# Nanobody mutations against a SWIM-type domain

The target is a SWIM-type domain-containing protein from Cyanophyceae.

Target sequence: MTTKTATDLIYTAANAARILGKRFSNLVIEIWANVVYLHGSKISRFVSKTAFKQMFVEFRKAGAKALTVTANLFVPNTYKVRNETKGTAYDVLIIDRHITCGCEDYTAQYDAMGKGVCKHGYAVLNHLGYNCLADYLRA

Starting nanobody, numbered straight along the chain: QVQLVESGGGLVQPGGRLRLSCAASGFTFSESPMQWYRQSPGTERELVAAIGLDDSITDYGDSVKGRFTISRDNAKTTVYLEMNSLKPEDTATYYCSASTRKNGYWGRGTQVTVSS

The predicted pose of the binder on its target:
Amino acid sequence: MTTKTATDLIYTAANAARILGKRFSNLVIEIWANVVYLHGSKISRFVSKTAFKQMFVEFRKAGAKALTVTANLFVPNTYKVRNETKGTAYDVLIIDRHITCGCEDYTAQYDAMGKGVCKHGYAVLNHLGYNCLADYLRA
Amino acid sequence: QVQLVESGGGLVQPGGRLRLSCAASGFTFSESPMQWYRQSPGTERELVAAIGLDDSITDYGDSVKGRFTISRDNAKTTVYLEMNSLKPEDTATYYCSASTRKNGYWGRGTQVTVSS
Repeated sequence: MTTKTATDLIYTAANAARILGKRFSNLVIEIWANVVYLHGSKISRFVSKTAFKQMFVEFRKAGAKALTVTANLFVPNTYKVRNETKGTAYDVLIIDRHITCGCEDYTAQYDAMGKGVCKHGYAVLNHLGYNCLADYLRA
Repeated sequence: QVQLVESGGGLVQPGGRLRLSCAASGFTFSESPMQWYRQSPGTERELVAAIGLDDSITDYGDSVKGRFTISRDNAKTTVYLEMNSLKPEDTATYYCSASTRKNGYWGRGTQVTVSS
């Protein structure tokens, strides 16, 4: 009942603000066939769906840079990912062509799309020398 | 009936230049955002450039920023892609696209091949 669609996760006011470089009050986001129309009292812009998808990923990759990764020496393909500033940690597992995490972001992506990569997953991929899951899976 | 007809593709050497054109008809061109996409065998179709209702609002794929320029001429109902400093990685079929709320329209594509 609280499960969001892929559209609900990607085409958000927060993501639009990152793309535009500032926030706009009362922003309306209209999703057209090949483009996104952003409008309000002080803005009328067409932005590509690619820009939204790229920013969705880049925001998570940026967040991954602040995280510490330690491999689990006893369980293969398992990593502890820590946010030292917040004092939080998550277990990340690479299994069945997914890079999984118990965090809310991964759960939301998986529930909406059947796949996903959170910032903790990107931190593990960086630790392993890869920029994205697709590159890891090809190797 | 919507028609998008691309032209200007061809074979060019690395570092070369090409200008693609897309002649449009059958819809209100001045009210439709336009895009160029490309696809090579074995890859997903990717956005190359997008333009709003005039030249003041544009967006580009990361791999082509600074090398490619999208523009439009609403009087001629035509969108252009100026391609400079071409690389072998730019080899693809290039598609013109028009967007409405429910429908995306695509041209048949024009081949661009960058090779020695």

Everything here, structures and outcomes alike, is computed; nobody has tested binding at the bench.

## I57W and Y105P

Our working design is, for now, the starting nanobody. The first mutant changes two loops. In CDR2, I57 packs against the target's R45, and I57W puts a tryptophan there. In CDR3, Y105 makes only slight contact with the target's N34, and Y105P replaces it with proline.

Scoring of I57W with Y105P against the target places the mutant far below the working design, which stays as it is. The model finds no trustworthy placement for either new residue. Tryptophan is much bulkier than isoleucine, so it may not fit beside R45, but the pair can't be split.

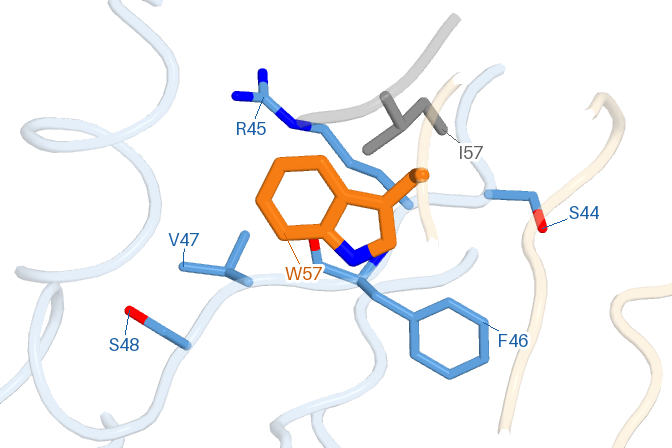
Close-up of I57W with target residues S44, R45, F46, V47 and S48; the old side chain is gray, the new one orange and the target blue. Dashes in these pictures mark polar contacts in a single prediction; the description keeps to bonds found in a majority of the models.

## S99P and G104A

Both mutations sit in CDR3. S99 uses its side chain to hydrogen-bond to the backbone of the target's N34; S99P makes it proline. G104 lies lightly against A33 and N34, and G104A adds a methyl group.

On this prediction, S99P with G104A would make binding weaker, so we keep the working design. Neither new residue gets a reliable position. Proline is rigid, and it may hold the loop in a shape that suits this surface less well.

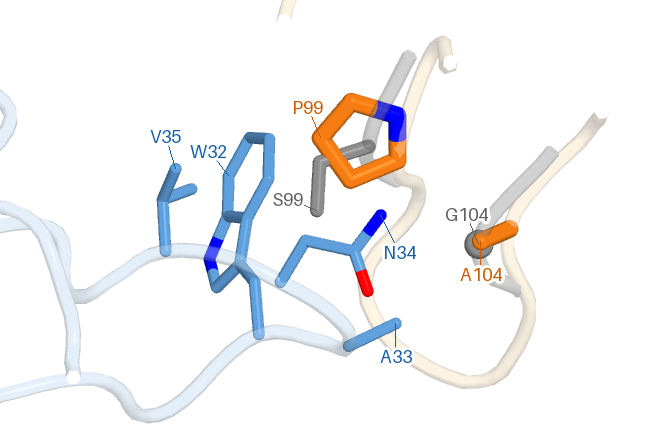
Close-up of S99P and G104A with target residues W32, A33, N34 and V35.

## L53A and S97N

L53, in CDR2, rests on the target's F46, and L53A trims it to alanine. S97, in CDR3, hydrogen-bonds to N34, and S97N swaps in the larger asparagine.

L53A with S97N: the predicted call is worse, and the working design stands. The modelled interface is again too uncertain to read contacts from. Alanine offers less greasy surface to F46, which may be part of the cost; S97N could equally be responsible.

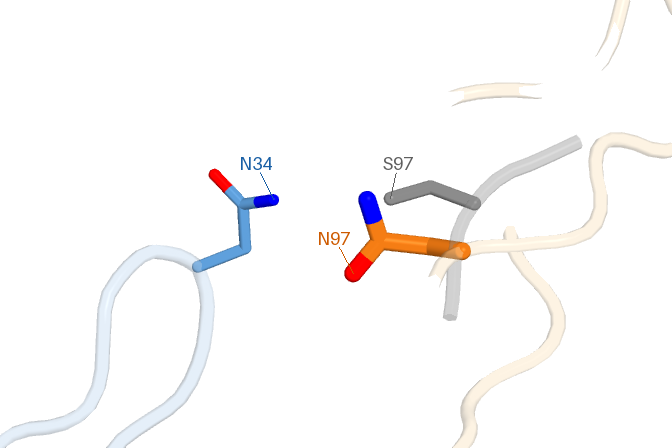
Close-up of S97N with target residue N34.

## S99N and Y105N

Back to CDR3. S99 still has its side-chain bond to the backbone of N34, and Y105 still touches N34 lightly. Here both become asparagine.

In the prediction, the S99N and Y105N variant behaves as a compromised binder, and we don't carry it forward. No dependable contacts come with it. Asparagine is polar like serine but larger, so room at position 99 may be limited; the loss of tyrosine's ring at 105 is just as open an explanation.

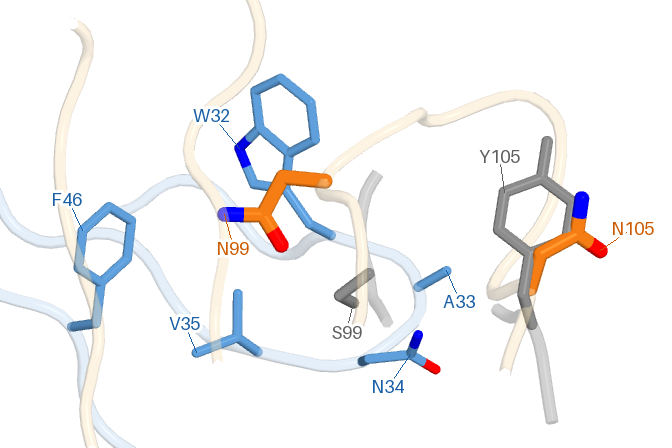
Close-up of S99N and Y105N with target residues W32, A33, N34, V35 and F46.

## P33W and S99L

P33, in CDR1, sits against three target residues: W32, V35 and F46. P33W puts a large aromatic there. S99L replaces the serine that bonds to N34's backbone with a greasy leucine.

The predicted consequence of P33W with S99L for complex formation is a large loss, and the working design is unchanged. Neither side chain is placed with confidence. Both are much bigger than what they replace, so crowding is a reasonable guess.

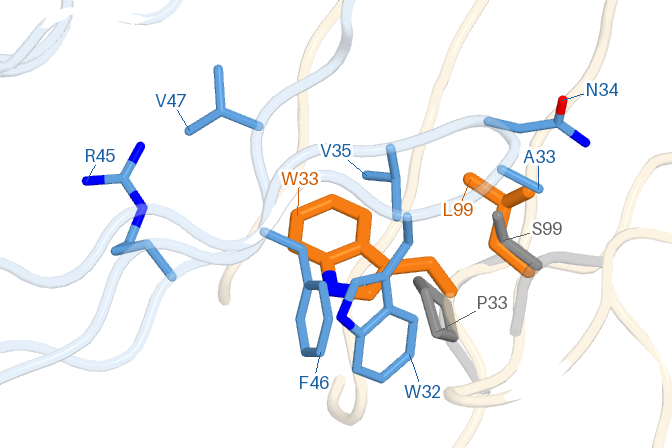
Close-up of P33W and S99L, the variant laid onto the earlier design's pose, with target residues W32, A33, N34, V35, R45, F46 and V47.

## P33T and S97Y

The same proline, P33, now becomes threonine, giving up its contacts with W32, V35 and F46 for a side chain with a hydroxyl. Alongside it, S97Y turns the serine that bonds to N34 into a tyrosine.

Two changes are made to the binder, P33T and S97Y, and the predicted outcome for binding is a decline. We go on without them. The model can't settle the new contacts. Threonine is more polar than proline, which may suit this largely greasy patch less, though the bulk of Y97 could matter as much.

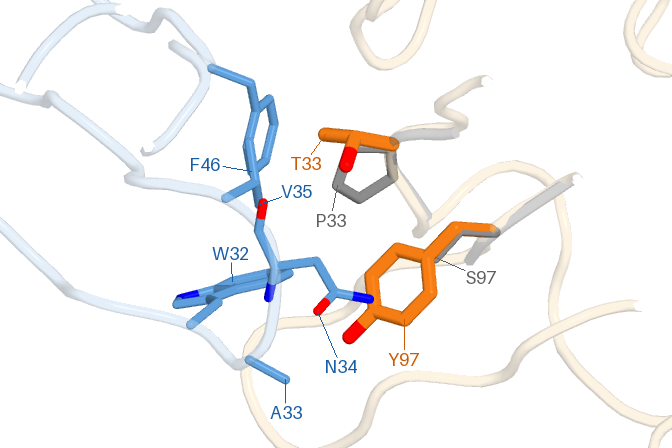
Close-up of P33T and S97Y, the variant laid onto the earlier design's pose, with target residues W32, A33, N34, V35 and F46.

## Q35T and S99E

Q35, in CDR1, brushes the target's N34 and V35, and Q35T shortens it. S99E puts a negative charge where serine was bonding to N34's backbone.

Scoring of Q35T with S99E against the target places it far below the working design, which stays. There is no firm pose to inspect. Glutamate is both larger than serine and charged, and either property could be unwelcome here.

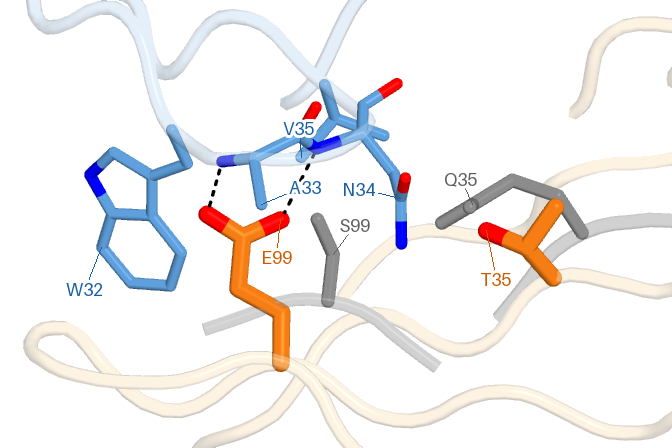
Close-up of S99E and Q35T with target residues W32, A33, N34 and V35.

## L53V and I57L

Two CDR2 residues change, each to a close relative. L53, on F46, becomes valine; I57, on R45, becomes leucine.

On this prediction, L53V with I57L would make binding about the same, so the working design is kept. V53 still packs on F46 and L57 still packs on R45. All four side chains are greasy and similar in size, which probably explains why so little shifts.

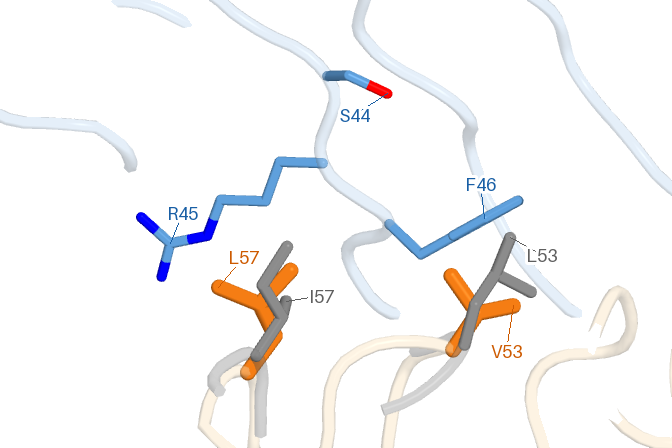
Close-up of I57L and L53V with target residues S44, R45 and F46.

## L53Y and D59G

L53 now goes from leucine on F46 to tyrosine. In the same loop, D59 hydrogen-bonds to the target's S48, and D59G removes its side chain altogether.

L53Y with D59G: the predicted call is better, and by a wide margin. This mutant becomes the working design. Y53 packs on W32 instead of F46, while G59 only grazes F46. Framework residues Y37 and L47 pick up contacts with S48, F46 and V47, but P33 loses F46 and I57 loses R45. Tyrosine brings an aromatic ring to an aromatic neighbor, a plausible source of the gain, though the pair was never separated.

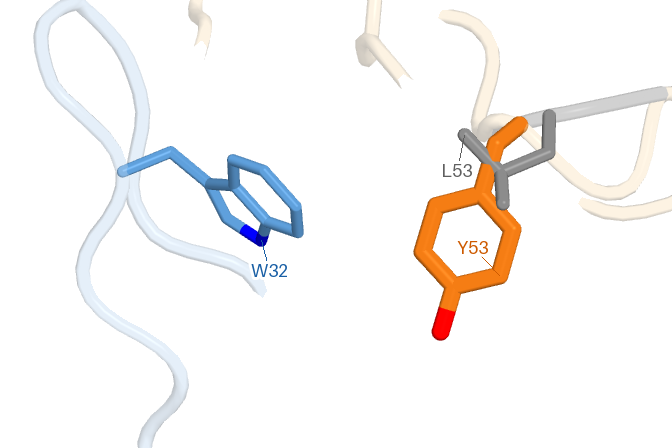
Close-up of L53Y, the old binder laid onto the new pose, with target residue W32.

## E31G and G59D

E31, in CDR1, has only a faint contact with W32, and E31G removes its charged side chain. G59D puts the original aspartate back where glycine grazes F46.

In the prediction, the E31G and G59D variant behaves as an improved binder and becomes the working design, now with G31, Y53 and D59. D59 forms a salt bridge with the target's R45, packs on R45 and F46, and bonds to F46's backbone. Opposite charges attract, so D59 likely helps; E31G's share is unknown. One blemish is that K65 now sits near R45, positive beside positive.

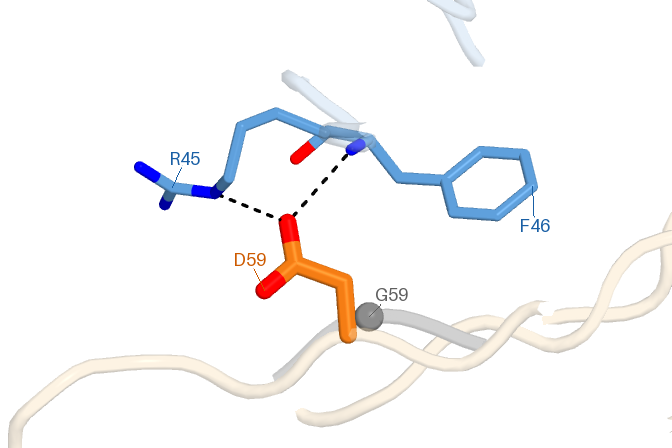
Close-up of G59D with target residues R45 and F46.

## D59E and S99R

D59E keeps the negative charge that pairs with R45 but lengthens the side chain. S99, which now packs on W32 as well as bonding to N34's backbone, becomes arginine.

The predicted consequence of D59E with S99R for complex formation is a large loss, and the working design holds. Neither residue is confidently placed. Arginine is far larger than serine, and it joins the other bulky replacements that have fared poorly at 99. Whether D59E also hurts can't be told.

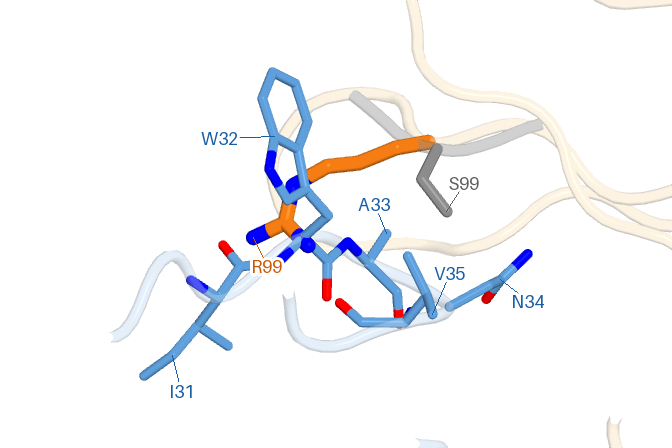
Close-up of S99R, the variant laid onto the earlier design's pose, with target residues I31, W32, A33, N34 and V35.

## I51L and Y53F

I51, in CDR2, lies lightly against F46, and I51L reshapes it. Y53F keeps the ring that packs on W32 but drops its hydroxyl.

The changes I51L and Y53F are made to the binder, and the predicted outcome is a decline; the working design remains. The contacts are mixed. F53 packs on both W32 and Y37, and P33, E44 and S99 gain contacts, yet L51 loses its touch and L47 and I57 lose packing. That tally doesn't clearly explain the result.

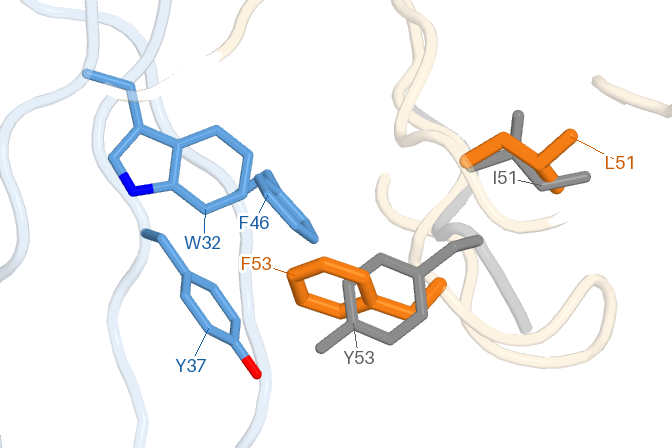
Close-up of Y53F and I51L, the old binder laid onto the new pose, with target residues W32, Y37 and F46.

## D55R and S99G

D55, in CDR2, has no lasting contact with the target, and D55R reverses its charge. S99G strips away the side chain that packs on W32 and bonds to N34's backbone.

Scoring of D55R with S99G against the target places it above the working design, and it takes over that role. The direct contacts don't explain why: R55 still touches nothing steadily, and G99 only skims W32. P33 does regain F46, and K65 no longer crowds R45. Perhaps a smaller residue at 99 lets the loop sit more comfortably.

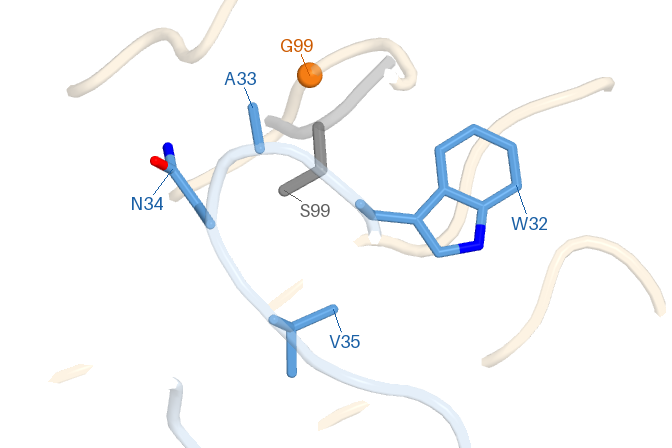
Close-up of S99G with target residues W32, A33, N34 and V35.

## D59N and R101P

Two charged residues change together. D59 pairs with R45, and D59N removes its charge. R101, in CDR3, pairs with the target's E30 and packs on W32, and R101P replaces it with proline.

On this prediction, D59N with R101P would make binding far weaker, so we keep the working design. No reliable pose emerges. Neither new side chain carries a charge, so neither salt bridge can form, which fits the size of the drop.

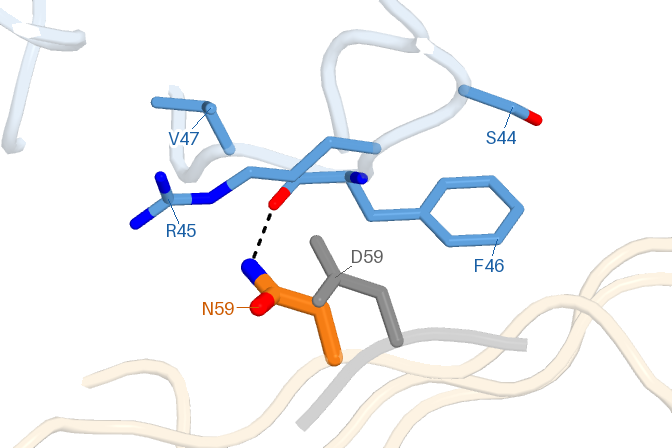
Close-up of D59N with target residues S44, R45, F46 and V47.

## Y53R and Y105R

In the current model Y53 both packs on W32 and hydrogen-bonds to E30, while Y105 bonds to N34 through its own backbone. Both tyrosines become arginine.

Y53R with Y105R: the predicted call is much worse, and nothing is carried forward. R53 finds no stable partner, R105 only brushes N34, and R101 loses its packing on E30. Those missing contacts probably account for much of the fall.

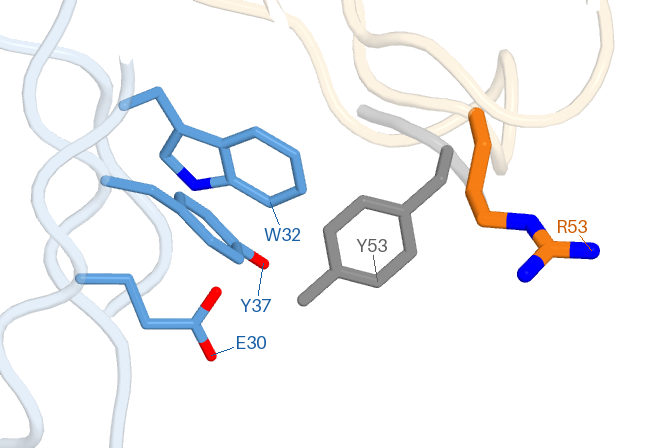
Close-up of Y53R with target residues E30, W32 and Y37.

## G31L and Y53R

Y53R returns with a different partner. G31, in CDR1, grazes W32, and G31L gives it a greasy side chain.

In the prediction, the G31L and Y53R variant behaves as a binder roughly equivalent to the working design, which we retain. This time R53 packs on W32, and L31 still just grazes it. P33 loses F46 and R101 loses its salt bridge with E30, so the contacts alone don't explain the tie. Arginine at 53 can evidently be tolerated in some company.

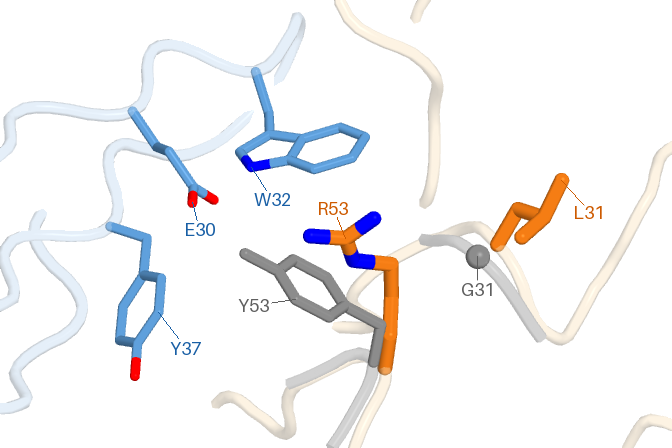
Close-up of Y53R and G31L with target residues E30, W32 and Y37.

## P33S and Y53G

P33S swaps the proline packed on W32, V35 and F46 for a small polar serine. Y53G removes the tyrosine side chain that meets E30 and W32.

The predicted consequence of P33S with Y53G for complex formation is a large loss, and the working design stays. S33 keeps only F46, G53 touches nothing steadily, and R101 no longer packs on E30. Glycine has no side chain to replace the tyrosine's contacts, a likely part of the cost.

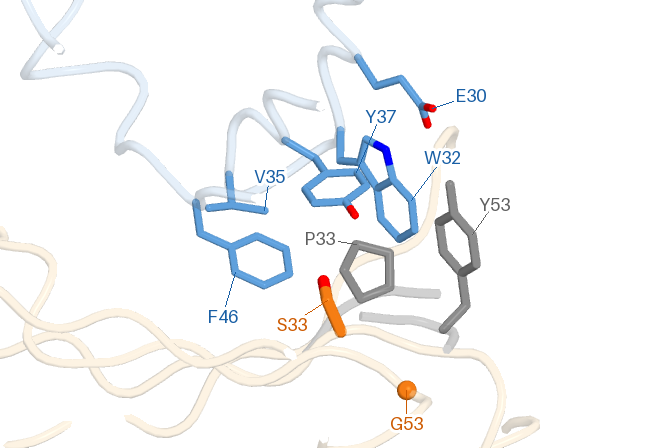
Close-up of P33S and Y53G with target residues E30, W32, V35, Y37 and F46.

## The final design

The best predicted binder is therefore the mutant that introduced D55R and S99G. It differs from the start by E31G, L53Y, D55R and S99G, and is predicted to bind far better.

Final sequence: QVQLVESGGGLVQPGGRLRLSCAASGFTFSGSPMQWYRQSPGTERELVAAIGYDRSITDYGDSVKGRFTISRDNAKTTVYLEMNSLKPEDTATYYCSAGTRKNGYWGRGTQVTVSS

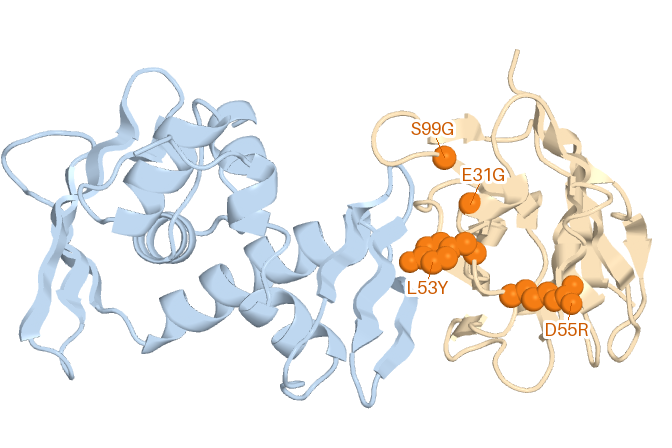
The whole final complex, target pale blue and binder pale orange, with the side chains that differ from the start as orange spheres.

## What this target wants from a binder

Every mutant carries two mutations, so these are leanings in the predictions, not isolated effects.

The predictions favor an aromatic at 53, best as tyrosine, against W32 and E30. Valine matches leucine there, arginine's fate varies with its partner, and alanine, phenylalanine and glycine all appear in weaker pairs. At 33, keep the compact, greasy proline on W32, V35 and F46; tryptophan, threonine and serine all come with losses. At 57, a mid-sized greasy residue serves, while tryptophan is a risk.

Charge matters at two places. Aspartate at 59 faces R45, and arginine at 101 faces E30. Losing both charges together is predicted to be very costly, although D59G once appeared in a winning pair, so 59 is helpful rather than proven essential.

Around N34, keep things small at 97 and 99. Glycine at 99 appears in the best design, while proline, asparagine, leucine, glutamate and arginine all sit in losing pairs. Tyrosine at 105 looks worth keeping, since proline, asparagine and arginine there all accompany declines. Positions 31 and 55 barely meet the target, and why their changes came along with gains remains open.

Above all, the predictions advise against bulk in the tight CDR3 contacts and against giving up the charged pairs.